# Side-chain replacements in a minibinder against a glutaredoxin family protein

The target was a glutaredoxin family protein from Planctomycetota, possibly one domain of it.

Target sequence: MKIRIYSRQGCHLCEHAIDLVQSFRDDSEVVDVDSDPELIAQYGHRVPVIEIDGQSVLEGRIDESNVRRVLAEH

Starting 80-residue binder: SEELRRVAERFEELAERFEEIVARLPSDDELVQKLREAFEALEYYLEAILEDPDPELIERFFKVADYMERLMEKLERRLQ

This is the structural model for those sequences.
């Protein structure tokens, strides 16, 4: 199970999502969307976005119950 | 403002080219799908800039616009 968190600096929702996901899986990857115009186009207006095995499963305002659910489903 | 004029002019140029391209190519083409995603992002940033002309939003708008133009150049070559 591969977990990615699309994020940007200065995003409080992103910081919260990163902390939540990493409390369950410390091997999750954080990706800075502002590093690549393609990532800005795909994710920049949606951050934070959590991907599991290449599928977007959660975005925006993310809470613990939703993180537990998507991790259990994968 | 002059910056809002630049944003609006860039958007109108890209929107016109976008419509011409997508009218002539299959909607399931991988680059066409990336172009549609880029245009949706561009629309989002335009709307957000019109509500609050934040320099960071304007910078992101132009980065997406340049990426979208590169996609369109590739697709326009196919239409040659």

All structures and outcomes here were computed, and none was tested experimentally.

The binder sat on the target through helices 2 and 3. On helix 2, K34 formed a salt bridge with target E38, A41 rested on target A41, and Y44 lay against target H45. Y45 packed on target I40 and hydrogen-bonded to the target H45 backbone.

On helix 3, R60 paired with target D34 and lay against target I40 and the like-charged target R8. K63, V64 and Y67 together covered target E38, I40 and A41.

Below, residues belong to the binder unless marked "target", and the baseline is the best design so far.

## K63->R and Y67->Q

Against the baseline, K63->R with Y67->Q was predicted to give a far poorer binder. No reliable pose emerged. Arginine kept the charge beside target I40, so losing the ring over target E38 and A41 was the likelier, though unproven, cause.

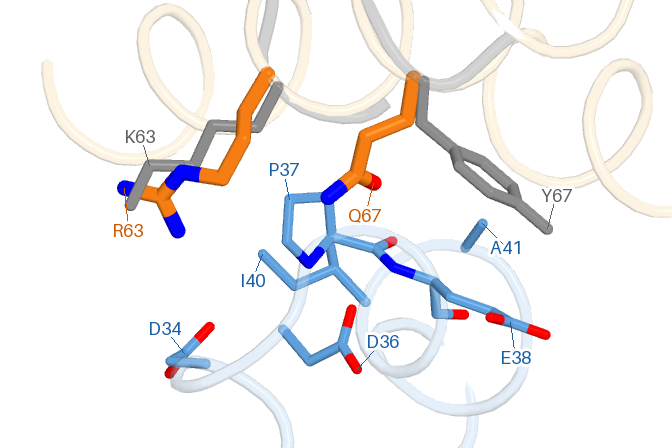
K63->R and Y67->Q overlaid on the baseline pose near target E38, I40 and A41, with old side chains gray, new ones orange and target residues blue. Throughout, dashed lines are the polar contacts of just the one model drawn; the text follows the consensus of the predictions, so the two can differ.

## A41->F and R70->L

With A41->F and R70->L, predicted binding deteriorated sharply. The binder had no convincing placement. R70 had only grazed target P37, whereas A41 directly faced target A41, where a phenyl ring may not have fitted.

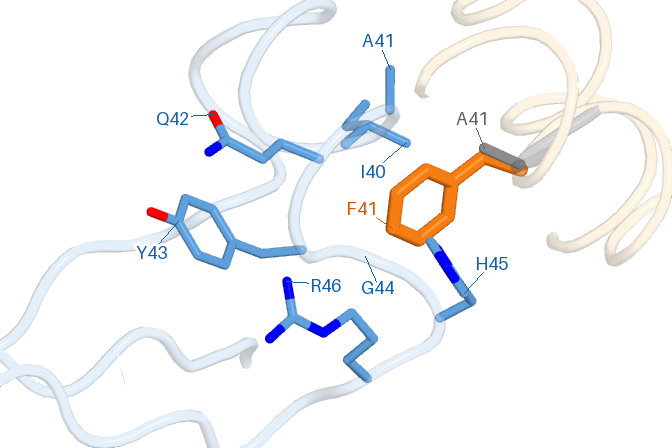
A41->F overlaid on the baseline pose near target I40, A41 and H45.

## I21->V and Y44->F

Taken together, I21->V and Y44->F appeared roughly neutral for predicted binding, so the baseline stayed. Position 21, on helix 1, made no lasting target contact. F44 still packed on target H45, suggesting that this contact did not need the hydroxyl.

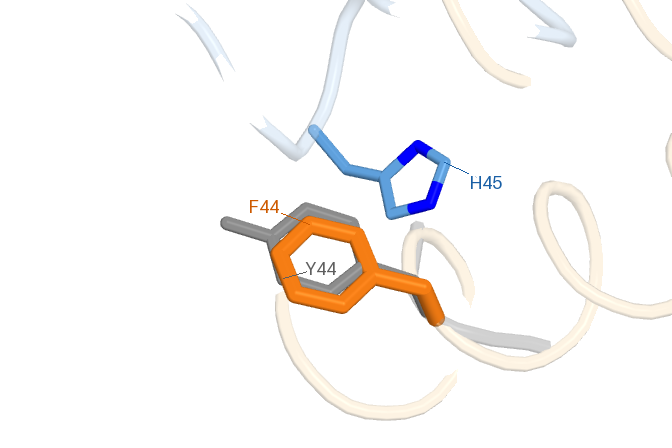
Y44->F beside target H45.

## K34->L and A41->D

The affinity predicted for K34->L with A41->D trailed the baseline's by far. The pose was uncertain. Leucine could not keep the salt bridge to target E38, and aspartate put a charge against the methyl group of target A41. Either could have hurt.

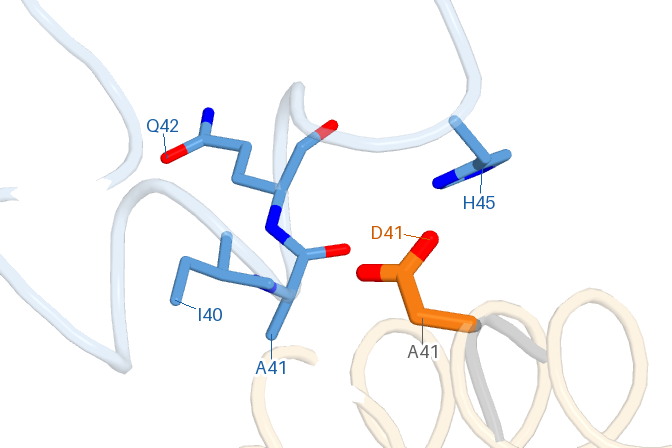
A41->D overlaid on the baseline pose near target I40, A41 and H45.

## A41->V and K63->Y

Carrying A41->V and K63->Y, the binder was badly impaired in predicted binding. It found no dependable pose. Branched valine facing target A41, or a rigid ring replacing flexible lysine on target I40, may have crowded the interface.

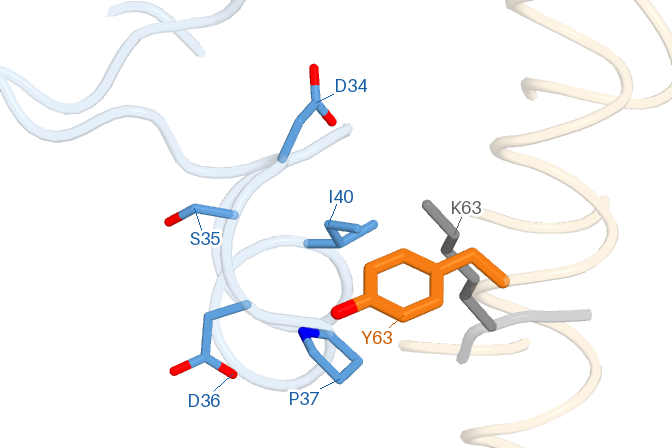
K63->Y near target D34, P37 and I40.

## F39->Y and Y45->F

F39->Y with Y45->F was predicted to make a better binder, and this candidate became the baseline. Position 39 had no stable target contact either way. F45 gave up the hydrogen bond to the target H45 backbone but packed on target I40 and G44, while Y67 reached target P37. A plain hydrophobic ring may have suited this patch, though F39->Y could have contributed.

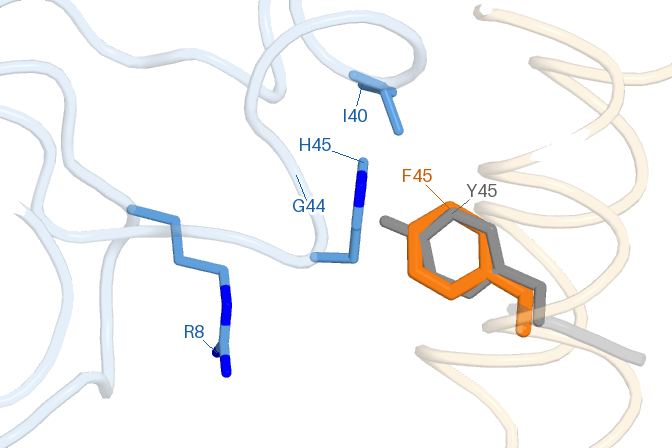
Y45->F among target R8, I40, G44 and H45.

## A41->S and L46->F

For A41->S with L46->F, modelled binding declined, and the pair was dropped. S41 stayed on target A41 and added a hydrogen bond to the target I40 backbone. Position 46, on helix 2, remained off the interface, and Y67 lost target P37. These small changes did not clearly explain the decline.

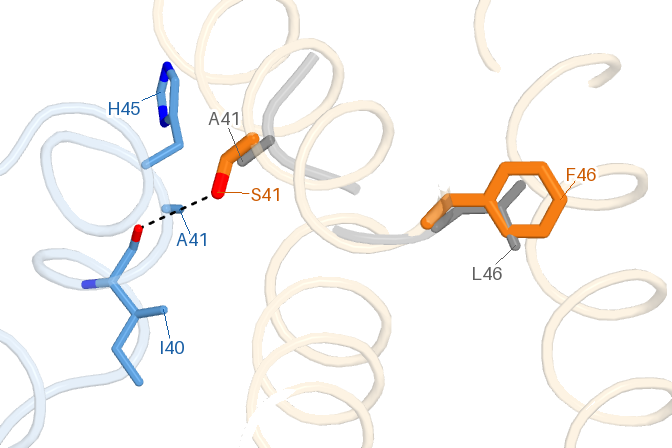
A41->S and L46->F, with target I40, A41 and H45.

## K34->E and F45->M

Together, K34->E and F45->M appeared to strongly disfavor binding in the model. No trustworthy pose was found. Glutamate probably turned attraction to target E38 into repulsion, while methionine removed the flat ring from target I40 and G44.

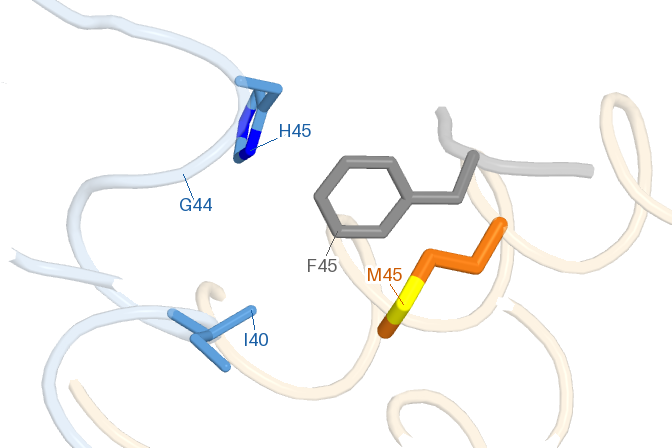
F45->M near target I40, G44 and H45.

## L46->F and L57->D

The affinity computed for L46->F with L57->D exceeded the baseline's, and both were carried forward. F46 made no steady contact, but D57, on helix 3, formed a salt bridge with target R8 where leucine had offered nothing.

Y44 gained a hydrogen bond to target R8, R60 gained one to the target Q9 backbone, and A41 reached target H45. R60 stopped packing on target R8, and Y67 left target P37. An acid near two arginines plausibly eased their repulsion, although its effect was not isolated.

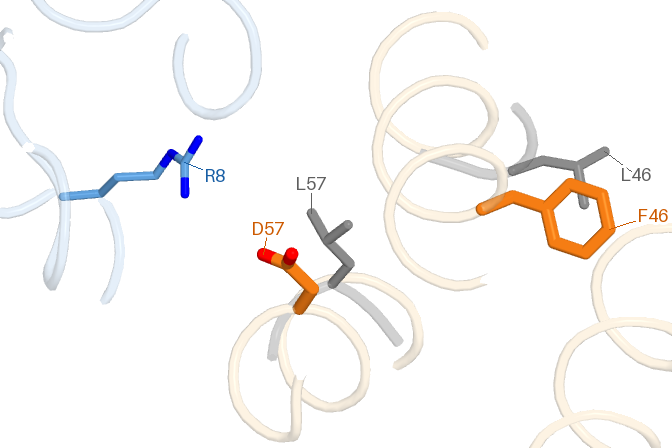
L57->D and L46->F, with target R8.

## A38->L and Y44->Q

Carrying A38->L and Y44->Q, the binder was severely impaired in predicted binding. Position 38 only brushed target A41, before and after. Q44 packed on and hydrogen-bonded to target H45 but lost target R8. A41, R60 and K63 also shed contacts, despite gains at Y67. Glutamine may have lacked tyrosine's reach and flat face.

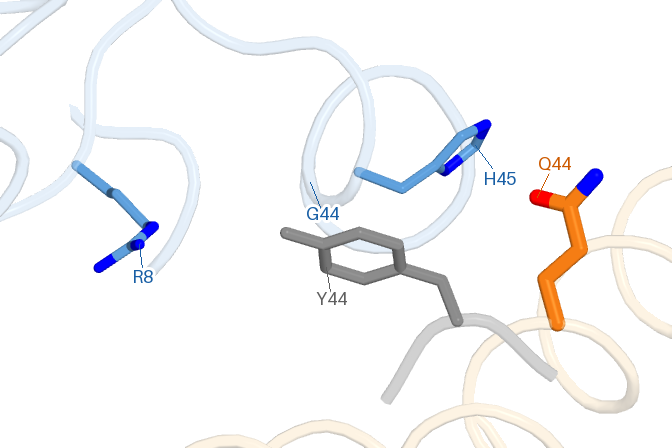
Y44->Q near target R8, G44 and H45.

## E56->D and Y67->W

E56->D with Y67->W was predicted to leave binding about unchanged, and the baseline stood. Position 56 lost a marginal contact with target Q9. W67 kept target E38 but not target A41, so a larger ring seemed tolerable without adding anything.

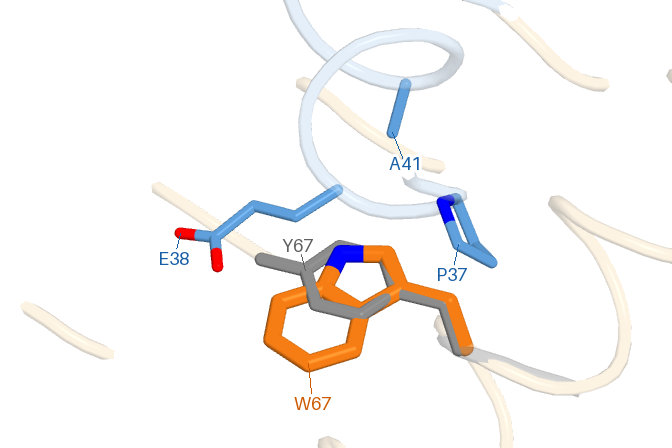
Y67->W near target P37, E38 and A41.

## K34->R and F45->M

With K34->R and F45->M, predicted binding deteriorated. R34 preserved the salt bridge to target E38, but M45 hardly reached target I40 and left target G44. The hydrogen bonds from Y44 to target R8 and from R60 to target Q9 disappeared, although some packing formed elsewhere. The lost ring seemed the likelier cause.

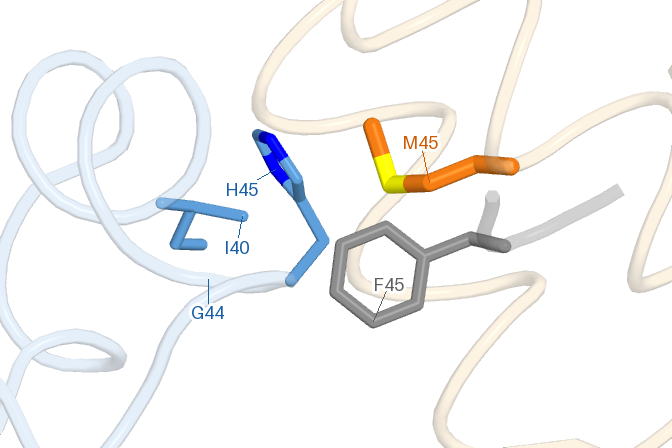
F45->M beside target I40, G44 and H45.

## Y44->M and Y67->F

In combination, Y44->M and Y67->F appeared to heavily disfavor predicted binding. F67 kept tyrosine's packing on target E38 and A41. M44 touched target H45 but lost the hydrogen bond to target R8, and A41 slipped off target H45. That pointed toward position 44, without clearing the lost hydroxyl at 67.

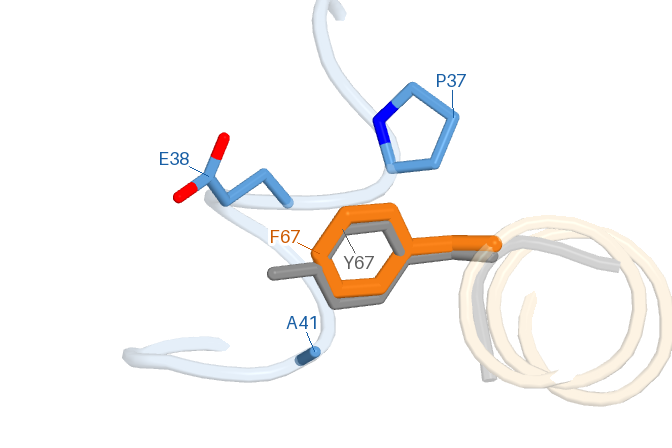
Y67->F near target P37, E38 and A41.

## I21->V and A41->S

The expected affinity with I21->V and A41->S exceeded the baseline's, making this the new baseline. V21 stayed away from the target. S41 kept its packing on target A41 and H45 and hydrogen-bonded to the target I40 backbone. K34 gained a backbone hydrogen bond with target Q42, while E37 packed on target Q42 and hydrogen-bonded to target H45.

Serine had earlier accompanied a predicted decline, so any benefit probably depended on context, perhaps on D57 or V21.

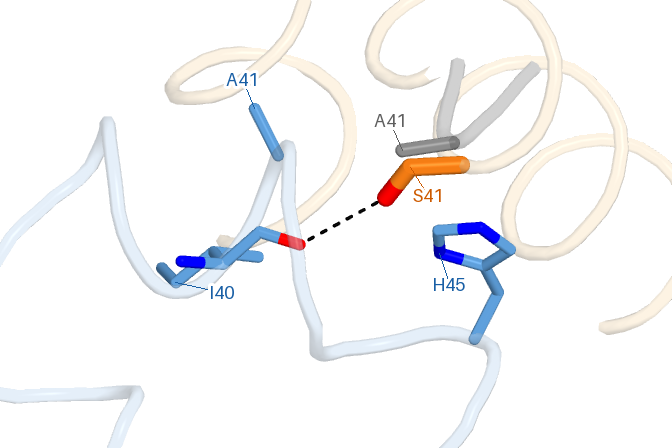
A41->S with target I40, A41 and H45.

## E37->D and E56->R

Carrying E37->D and E56->R, the binder was impaired in modelled binding. One carbon shorter, D37 apparently could not maintain the packing on target Q42 or the hydrogen bond to target H45, which E40 took over. K34 lost its hydrogen bond with target Q42, and R56 merely skimmed target Q9 and G10.

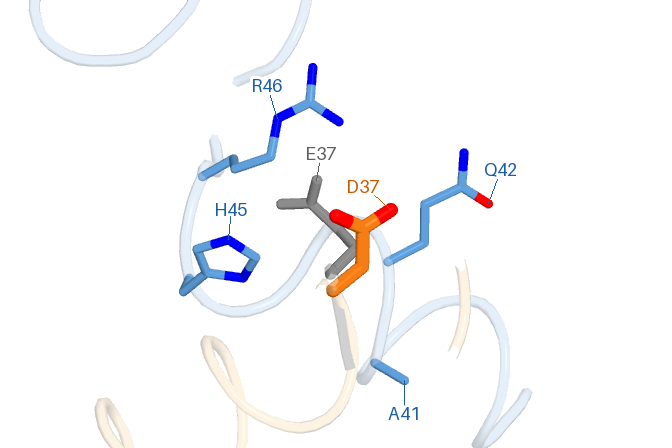
E37->D near target Q42 and H45.

## E37->S and S41->L

E37->S with S41->L was predicted to give a much poorer binder. The pose could not be assigned reliably. Serine was probably too short to reach target Q42 and H45, and leucine likely overfilled the space facing target A41.

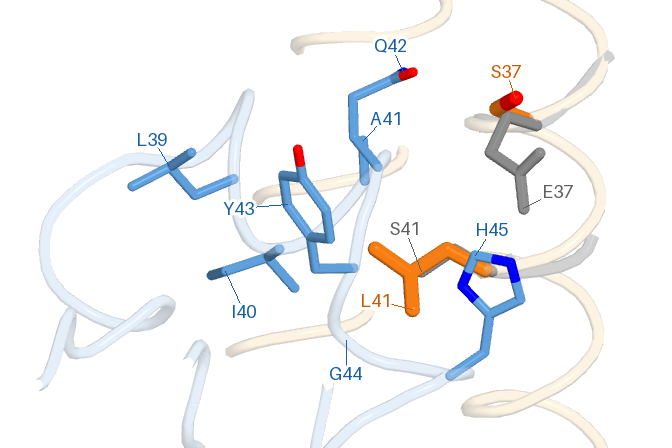
E37->S and S41->L overlaid on the baseline pose near target A41, Q42 and H45.

## S41->P and R70->M

For S41->P with R70->M, computed binding fell steeply. Position 70 had no steady contact. P41 still packed on target A41 and H45 but lost the hydrogen bond to target I40. The K34 and E37 links to target Q42 went too, and E40 replaced E37 in bonding to target H45. Proline may have distorted helix 2.

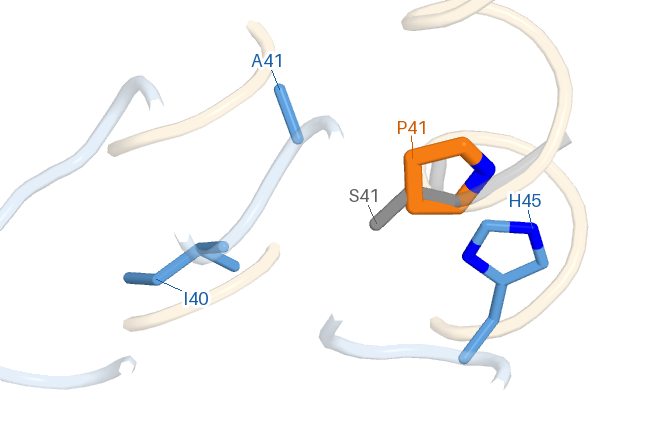
S41->P with target I40, A41 and H45.

## E40->N and Y44->Q

Taken together, E40->N and Y44->Q appeared to disfavor predicted binding considerably. N40 lost a faint contact with target H45. Q44 stayed on that histidine but again missed target R8, and K34 and E37 lost hydrogen bonds. A new bond from S41 to the target A41 backbone evidently did not compensate.

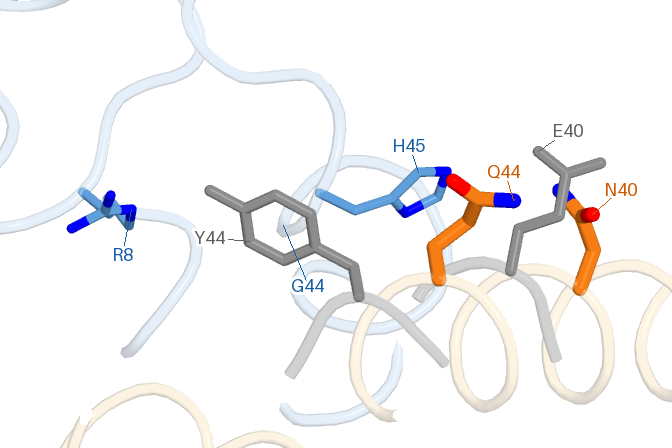
Y44->Q and E40->N near target R8 and H45.

## E37->Q and P53->V

The affinity predicted for E37->Q with P53->V trailed the baseline's. Q37 kept the hydrogen bond to target H45 but lost its packing on target Q42 and H45, while E40 moved onto that histidine. Glutamate's charge may have mattered, though replacing the loop proline could have acted indirectly.

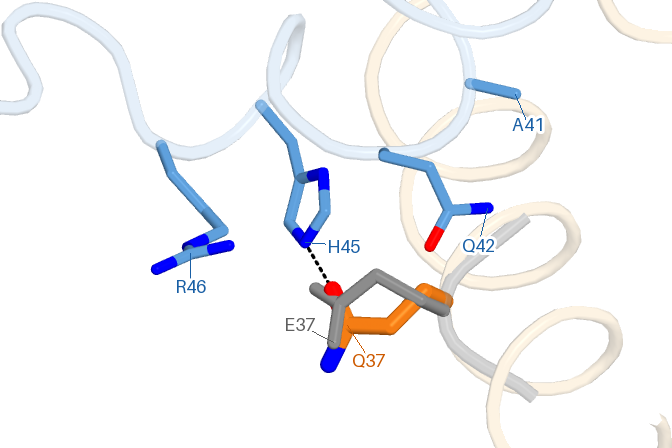
E37->Q near target Q42 and H45.

## The resulting design and what the target wants

The best design carried I21->V, F39->Y, A41->S, Y45->F, L46->F and L57->D. It had a confidently modelled interface and was predicted to bind far better than the start.

Final sequence: SEELRRVAERFEELAERFEEVVARLPSDDELVQKLREAYESLEYFFEAILEDPDPEDIERFFKVADYMERLMEKLERRLQ

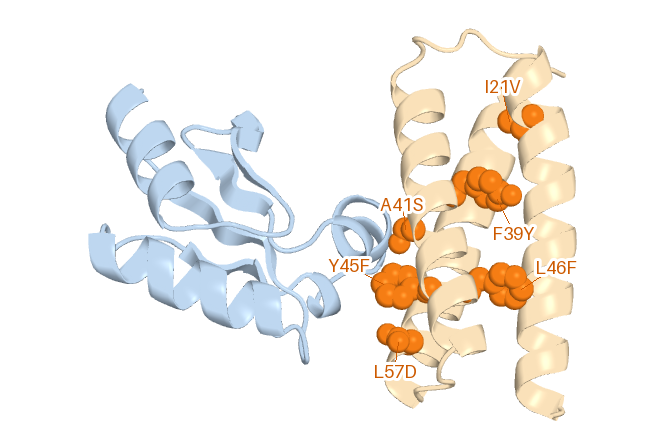
The final complex, with the target pale blue, the binder pale orange and changed side chains as orange spheres.

Since replacements always came in pairs, individual preferences remain inferences. The predictions favored a very small residue at 41, facing target A41, with serine able to bond to the target I40 backbone. They favored rings on the surrounding surface: phenylalanine at 45 on target I40 and G44, tyrosine at 44 between target H45 and R8, and tyrosine or tryptophan at 67 over target E38. K63 and V64 completed the packing on target I40.

Around that core, the predictions favored matched charges: a positive residue at 34 for target E38, arginine at 60 for target D34, and aspartate at 57 near target R8. Glutamate at 37 best served target Q42 and H45.

The candidates predicted to bind worse argued against bulk, branching, aspartate or proline at 41, flexible chains replacing the rings at 44, 45 or 67, losing the positive charge at 34, and shortening or neutralizing E37.